Side-chain preferences of a nanobody against a bacterial protein kinase

The target is a serine/threonine protein kinase from Pseudomonadota, possibly a single domain of the full protein. Its binding site is a mostly helical surface, bordered by loops, that mixes charged side chains with hydrophobic ones. All structures and binding effects described here are computed predictions, and none has been measured.

Target sequence: MVSAASHWGDWRDAPGLDPQAHQPVEEAIRHVGRQMAEFGQSPQHYGLIHADLRLTNLLLHRGETRVIDFDDCGMGWYLHDLAAAISFVEHHASAPQWIENWLRGYEQVAHISDRELAIVPAMLIQRRIQLTAWVGSHRETEMARSLGDAWSSDTVRLCQRYLAGAALPVGV

Starting nanobody: QVQLVESGGGLVQAEGSLRLSCLVSGDGFDFLALGWYRQAPGKQREFVARILYAGSTKYADSVRGRFTISKDNSKKTLYLQMGSLQPEDTAVYYCRLVSYTQYWGQGTQVTVSS

Backbone model:
Amino acid sequence: MVSAASHWGDWRDAPGLDPQAHQPVEEAIRHVGRQMAEFGQSPQHYGLIHADLRLTNLLLHRGETRVIDFDDCGMGWYLHDLAAAISFVEHHASAPQWIENWLRGYEQVAHISDRELAIVPAMLIQRRIQLTAWVGSHRETEMARSLGDAWSSDTVRLCQRYLAGAALPVGV
Amino acid sequence: QVQLVESGGGLVQAEGSLRLSCLVSGDGFDFLALGWYRQAPGKQREFVARILYAGSTKYADSVRGRFTISKDNSKKTLYLQMGSLQPEDTAVYYCRLVSYTQYWGQGTQVTVSS
Repeated sequence: MVSAASHWGDWRDAPGLDPQAHQPVEEAIRHVGRQMAEFGQSPQHYGLIHADLRLTNLLLHRGETRVIDFDDCGMGWYLHDLAAAISFVEHHASAPQWIENWLRGYEQVAHISDRELAIVPAMLIQRRIQLTAWVGSHRETEMARSLGDAWSSDTVRLCQRYLAGAALPVGV
Repeated sequence: QVQLVESGGGLVQAEGSLRLSCLVSGDGFDFLALGWYRQAPGKQREFVARILYAGSTKYADSVRGRFTISKDNSKKTLYLQMGSLQPEDTAVYYCRLVSYTQYWGQGTQVTVSS
């Protein structure tokens, strides 16, 4: 799923991403691939997911939250939906709190193993790189333009933090 | 490399209290999840408590209401405050850092006398 030529495009095409910054992203992709292959696809942590469970696909009415846009549903790791939930804002200072709120909600209905918790960093980086490819192929959209060039630089920083062993390569 | 060093174990009377500490040294204290596990003689290691990066906690049912997990980021230390201790709490208590690489402490013995 996280490759140079993903379904949504090539992350190298993202605006503001200098060629000299490619090496950290390329290395992060390799590390993510190795960790996900080792993590595996057992039914305990792999199955049917929404795959695009981000804020714009949530409706809020009188304190109740409803999920929409199941067009991307498919087989995947359950924690990919966590990574999707903070799409585009992984660099935000509140991202750690948002991740914990998601995990707390999820644990009301399902168990999260230590192996699953340990893979969260890789899932976040995988999603961020996928979004970076999307931004590169959707430059003319209001969404992509609103992110600005610093967003791509933040992707590189997050990859560098992941490679340095940061347990939560989000926020500051 | 990361090292985890537990301390604070010992012998305590039933209904007593202990506070365990785990000093995290090495490449930082910046982990998604830190936790305590225990292993009683002849039993498998079992979950006790976990604290997430931003402070959310989870407890095993057997210790809920009696134990409190906490951390101090500035001291790079994980704590387990154990109250209302019972003989069945007797075990070696292990500190754990939840990451891709598995990091465990060496353990600290807690013995609760009746």

Residues are numbered sequentially along each chain, without an antibody numbering scheme. Mutations are always in the binder, and each design is compared with the parent sequence, the best one up to that point.

The first design, S99F, replaces a CDR3 serine that only grazes target A118. The result is a predicted loss. F99 reaches target L103, L117, V120, P121 and L168, but the binder shifts, and its L32, G55 and V98 each lose a contact. The ring seems to gain its place at the expense of the existing fit.

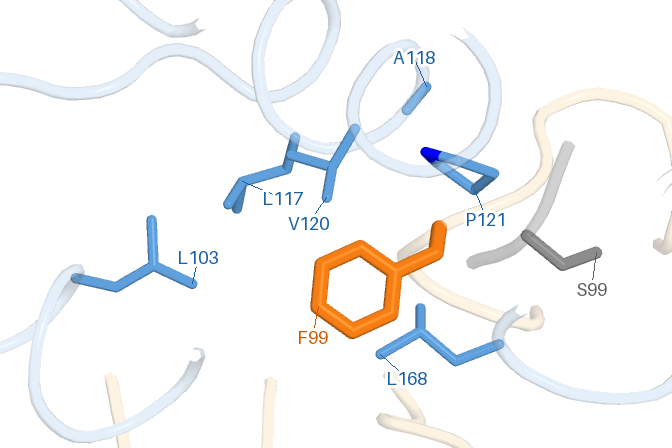
S99F with target L103, L117, A118, V120, P121 and L168, the old binder overlaid on the new pose; the old side chain is gray, the new one orange and the target blue. Each close-up shows one of several predicted models, with close polar atoms joined by dashes; the discussion ignores those that don't recur across predictions.

L32I+A54F alters a CDR1 leucine resting on target L117, V120 and L168, and a CDR2 alanine against target Q97 and E100. The predicted effect is positive, and this becomes the parent sequence. I32 trades target V120 for P121 and A167, while F54 adds target P96, which binder Y53 releases. Either change in hydrophobic packing could account for the gain.

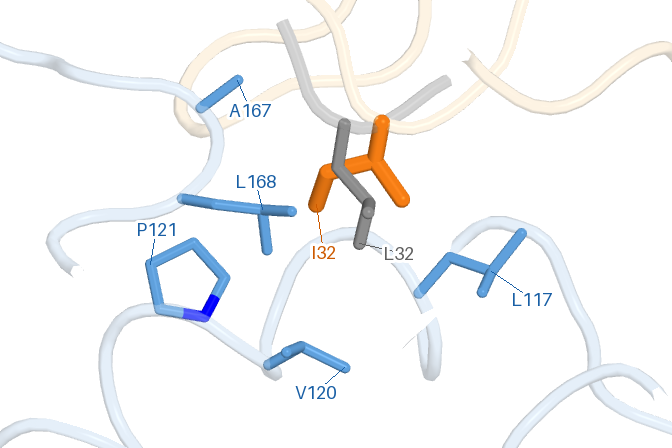
L32I with target L117, V120, P121, A167 and L168.

F54D removes the ring that lies on target P96, Q97 and E100. The design is far less likely to bind, by the model, and has no reliable pose. A carboxylate here would probably be repelled by target E100, besides offering less nonpolar surface.

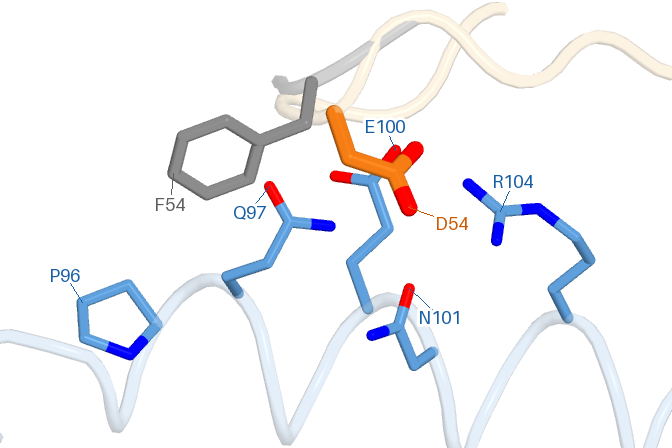
F54D, overlaid on the earlier pose, with target P96, Q97, E100, N101 and R104.

In F31L+I32L, the outgoing phenylalanine only brushes target A167, and the isoleucine contacts target L117, P121, A167 and L168. The pair is predicted to destabilize the complex. L31 packs against target A167, but L32 turns toward target L103 and V120, and binder D30 and Y100 lose hydrogen bonds. Isoleucine's branching may fit better, although its effect is not isolated.

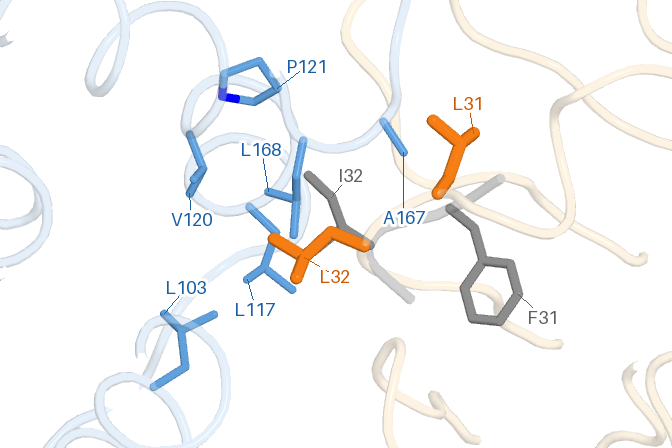
F31L+I32L with target L103, L117, V120, P121, A167 and L168.

D30Y+V98Y replaces an aspartate hydrogen-bonded to the backbone of target A167 and a valine against target D114 and A118. A large predicted loss follows. Y30 makes a backbone hydrogen bond with target L168 and Y98 contacts target D114 and L117, but the binder moves and I32 leaves target P121 and A167. The two rings may be too bulky for the original arrangement.

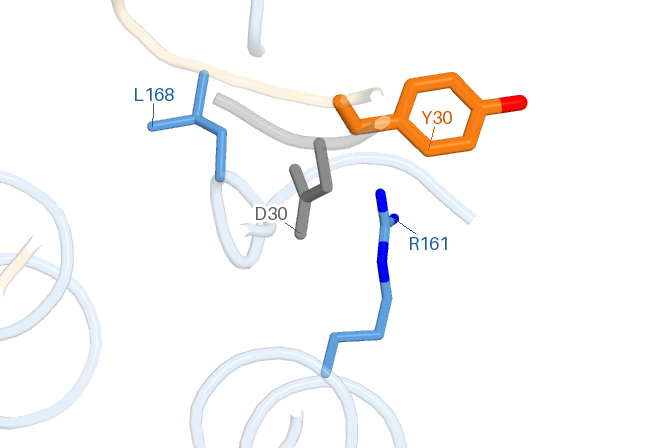
D30Y with target R161 and L168, the old binder overlaid on the new pose.

S56D+S99T changes two serines: S56 hydrogen-bonds to target E100 and R104, and S99 now rests on target A167. The predicted effect is negative. T99 keeps its contact, while D56 forms a salt bridge with target R104 but loses the hydrogen bonds to target E100. A neutral hydroxyl plausibly serves these oppositely charged neighbours better than an acid does.

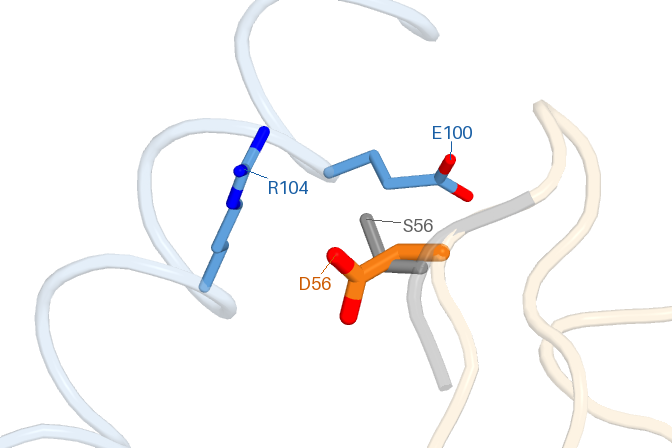
S56D with target E100 and R104.

A33V+Y100G enlarges an alanine at the edge of target L117 and removes a tyrosine that contacts target H31, Q35 and G165. The predicted loss is large, and the model cannot place the binder with confidence. Glycine gives up all side-chain packing and may loosen CDR3, though crowding by valine could also contribute.

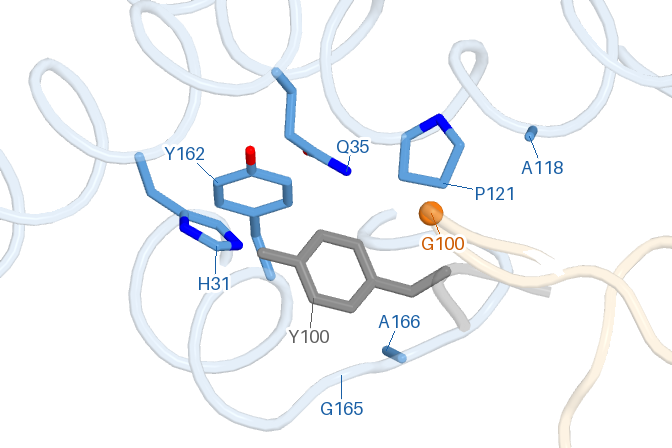
Y100G with target H31, Q35, A118, P121, Y162, G165 and A166.

D30M+L52Y exchanges the aspartate bonded to target A167 and a leucine lying on target E100 and L103. Predicted binding is essentially unchanged, and the parent sequence is retained. M30 moves to target P96 and L168, and Y52 adds target L117 and a hydrogen bond to target E107. These gains may be offset by lost contacts with target A167 and H31.

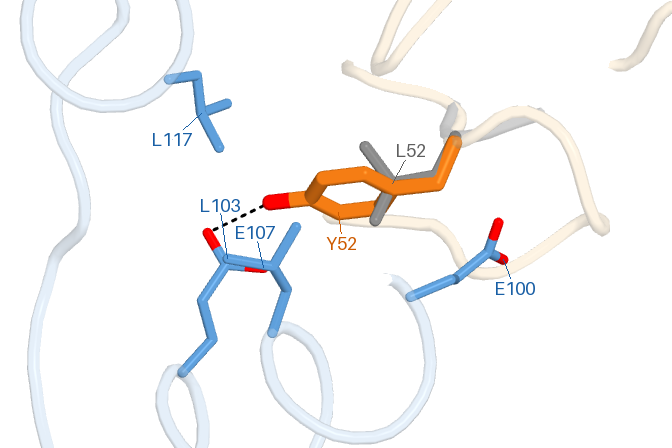
L52Y with target E100, L103, E107 and L117.

D30I+R50V replaces the same aspartate along with an arginine that pairs with target E107 and touches target L117. By the model, this design is much less likely to bind, and no dependable pose emerges. Since a design with methionine at position 30 was tolerated, the missing salt bridge is the likelier cause.

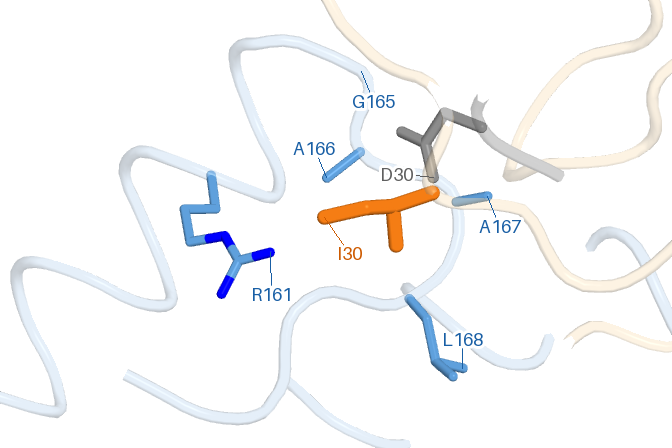
D30I with target R161, G165, A166, A167 and L168.

L52R+K58S affects the leucine on target E100 and L103 and a lysine bonded to target E107 and H111. The outcome is a predicted loss. R52 forms salt bridges with target E100 and E107 but sits near the positive target R104, and S58 hardly reaches target E107. Binder residues 53 to 55 also lose their backbone hydrogen bonds to target E100, which the new ion pairs apparently cannot replace.

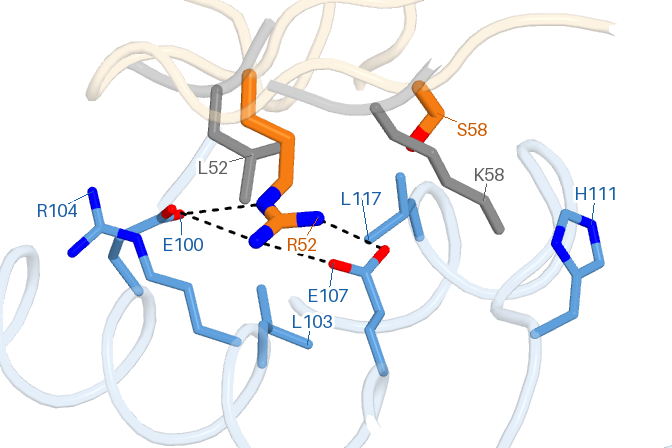
L52R+K58S with target E100, L103, R104, E107, H111 and L117.

D30L+I32L puts leucine in place of both the aspartate at target A167 and the isoleucine on target L117, P121, A167 and L168. This is predicted to destabilize the complex. L30 contacts target P96 and L168, while L32 again favors target L103 and V120, and binder Y100 again leaves target H31. The repetition suggests that leucine at position 32 seats the binder less well.

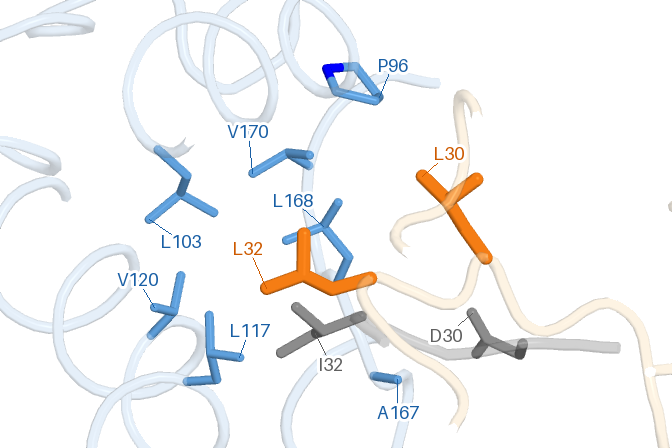
D30L+I32L with target P96, L103, L117, V120, A167, L168 and V170.

F54L changes only the phenylalanine on target P96, Q97 and E100. It gives a predicted gain and is carried forward. L54 keeps target Q97 and E100, while binder Y53 regains target P96 and hydrogen-bonds to the backbones of target P96 and E100. Leucine probably preserves useful packing while leaving its neighbour room.

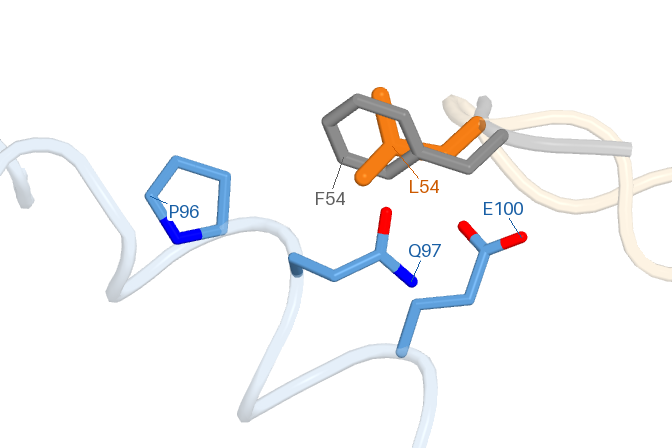
F54L with target P96, Q97 and E100.

R50K substitutes the arginine paired with target E107. The predicted effect is strongly negative. K50 keeps the salt bridge and adds a hydrogen bond to the backbone of target I112, yet binder Y53 loses its newly gained contacts. Charge alone appears insufficient, and arginine's reach and shape may help position CDR2.

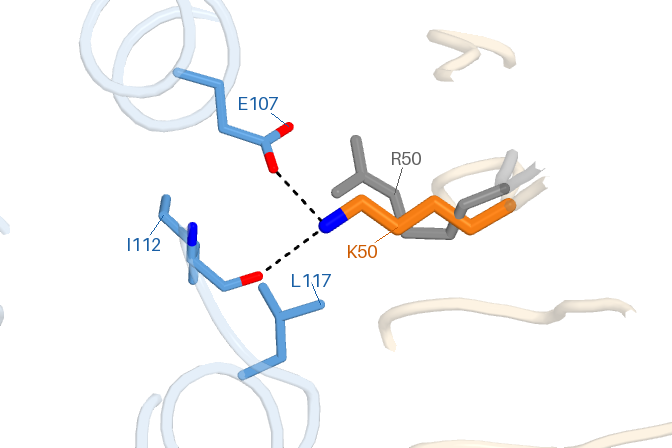
R50K with target E107, I112 and L117.

I32V+L54D alters the isoleucine now resting on target L117 and the leucine against target Q97 and E100. The model gives a large loss and no trustworthy pose. Aspartate at position 54 had this effect alone, so it may suffice here, and little can be inferred about valine.

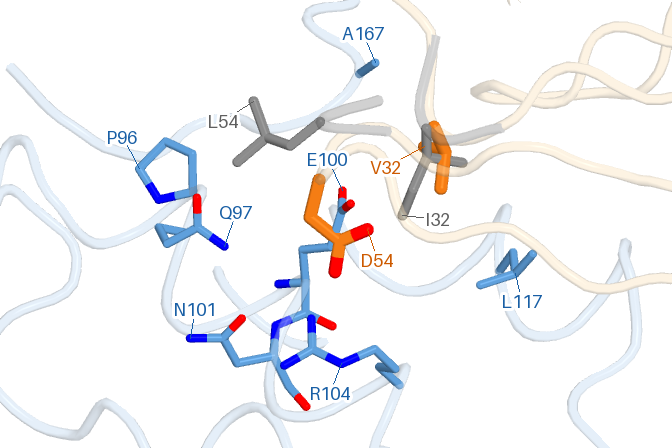
I32V+L54D, overlaid on the earlier pose, with target P96, Q97, E100, N101, R104, L117 and A167.

S99Y enlarges a serine that lightly touches target A118 and A167. The design is less likely to bind, by the model. Y99 packs against target G165 and A167 and hydrogen-bonds to the G165 backbone, but binder Y53 loses its hold on target P96 and the E100 backbone. Added bulk in CDR3 may thus disturb CDR2.

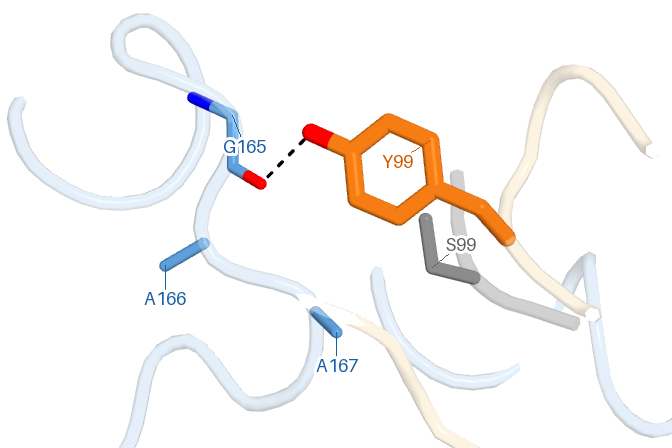
S99Y with target G165, A166 and A167.

S99F is next applied to the current parent sequence, replacing the same lightly engaged serine. The predicted loss is large. F99 only skims target A118, and binder Y53 again loses both hydrogen bonds. The ring seems to unsettle the interface with little packing in return.

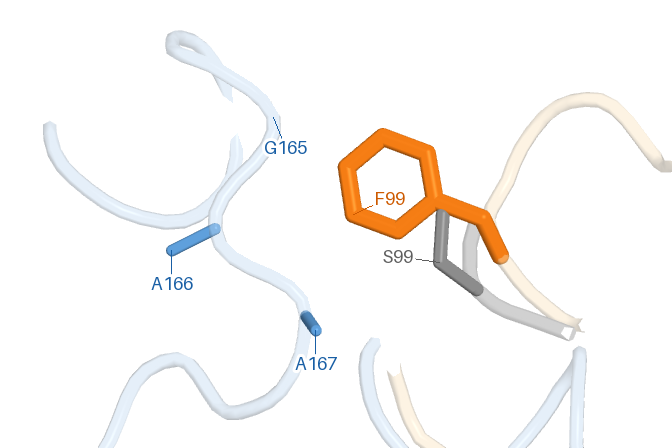
S99F with target G165, A166 and A167.

V98M+S99N changes that serine together with the valine on target D114, L117 and A118. The predicted effect is negative. M98 retains only target D114, N99 scarcely meets target A118, and the same Y53 hydrogen bonds disappear. A compact valine may fill this spot better than a flexible methionine, though the two mutations cannot be separated.

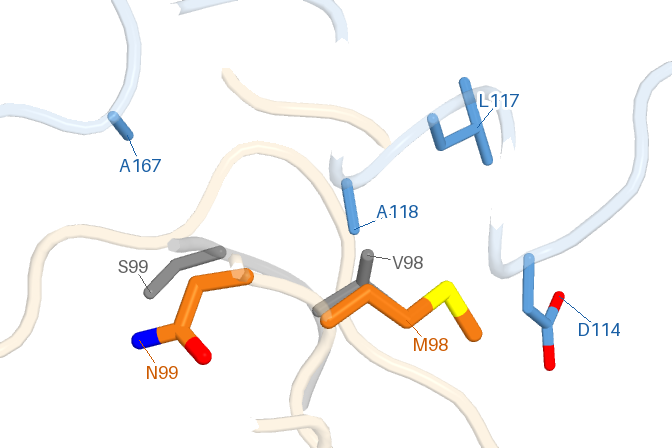
V98M+S99N with target D114, L117, A118 and A167.

Y100Q+Q102L replaces a tyrosine contacting target H31, Q35 and Y162 and a glutamine on target A118. The pair is predicted to stabilize the complex and is kept. Q100 packs against target P121, Y162 and G165 and hydrogen-bonds to the backbones of target Y162 and A166. L102 covers target D114, R115 and A118. Both the amide's bonds and the leucine's broader packing may contribute.

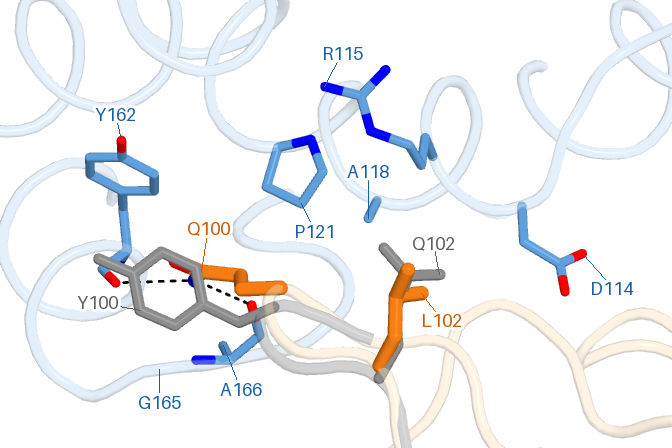
Y100Q+Q102L with target D114, R115, A118, P121, Y162, G165 and A166.

This last design is the best overall. It differs from the start by L32I+A54L+Y100Q+Q102L, has a confidently modelled interface and is predicted to bind far better.

Final nanobody: QVQLVESGGGLVQAEGSLRLSCLVSGDGFDFIALGWYRQAPGKQREFVARILYLGSTKYADSVRGRFTISKDNSKKTLYLQMGSLQPEDTAVYYCRLVSQTLYWGQGTQVTVSS

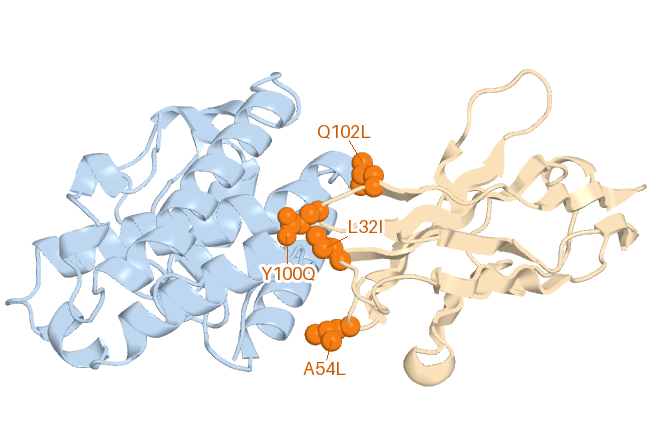
The final complex, with the target pale blue, the binder pale orange and side chains that differ from the start as orange spheres.

The predictions favor a binder that engages three acidic residues of the target. Binder residues 53 to 56 hydrogen-bond to target E100, with tyrosine at 53, leucine at 54 and a neutral serine at 56. Binder R50 and K58 pair with target E107, with arginine preferred at 50, and binder Y37 and R96 hold target D114. Around target L117, A118 and P121, the model favors aliphatic side chains: isoleucine at 32, valine at 98 and leucine at 102. Glutamine at 100 supplies hydrogen bonds to the target backbone at Y162 and A166, while position 99 does best as serine. The changes to avoid are acids near target E100, rings at binder position 99 and replacement of binder R50. More generally, new contacts are seldom predicted to help when they cost CDR2 its existing hydrogen bonds.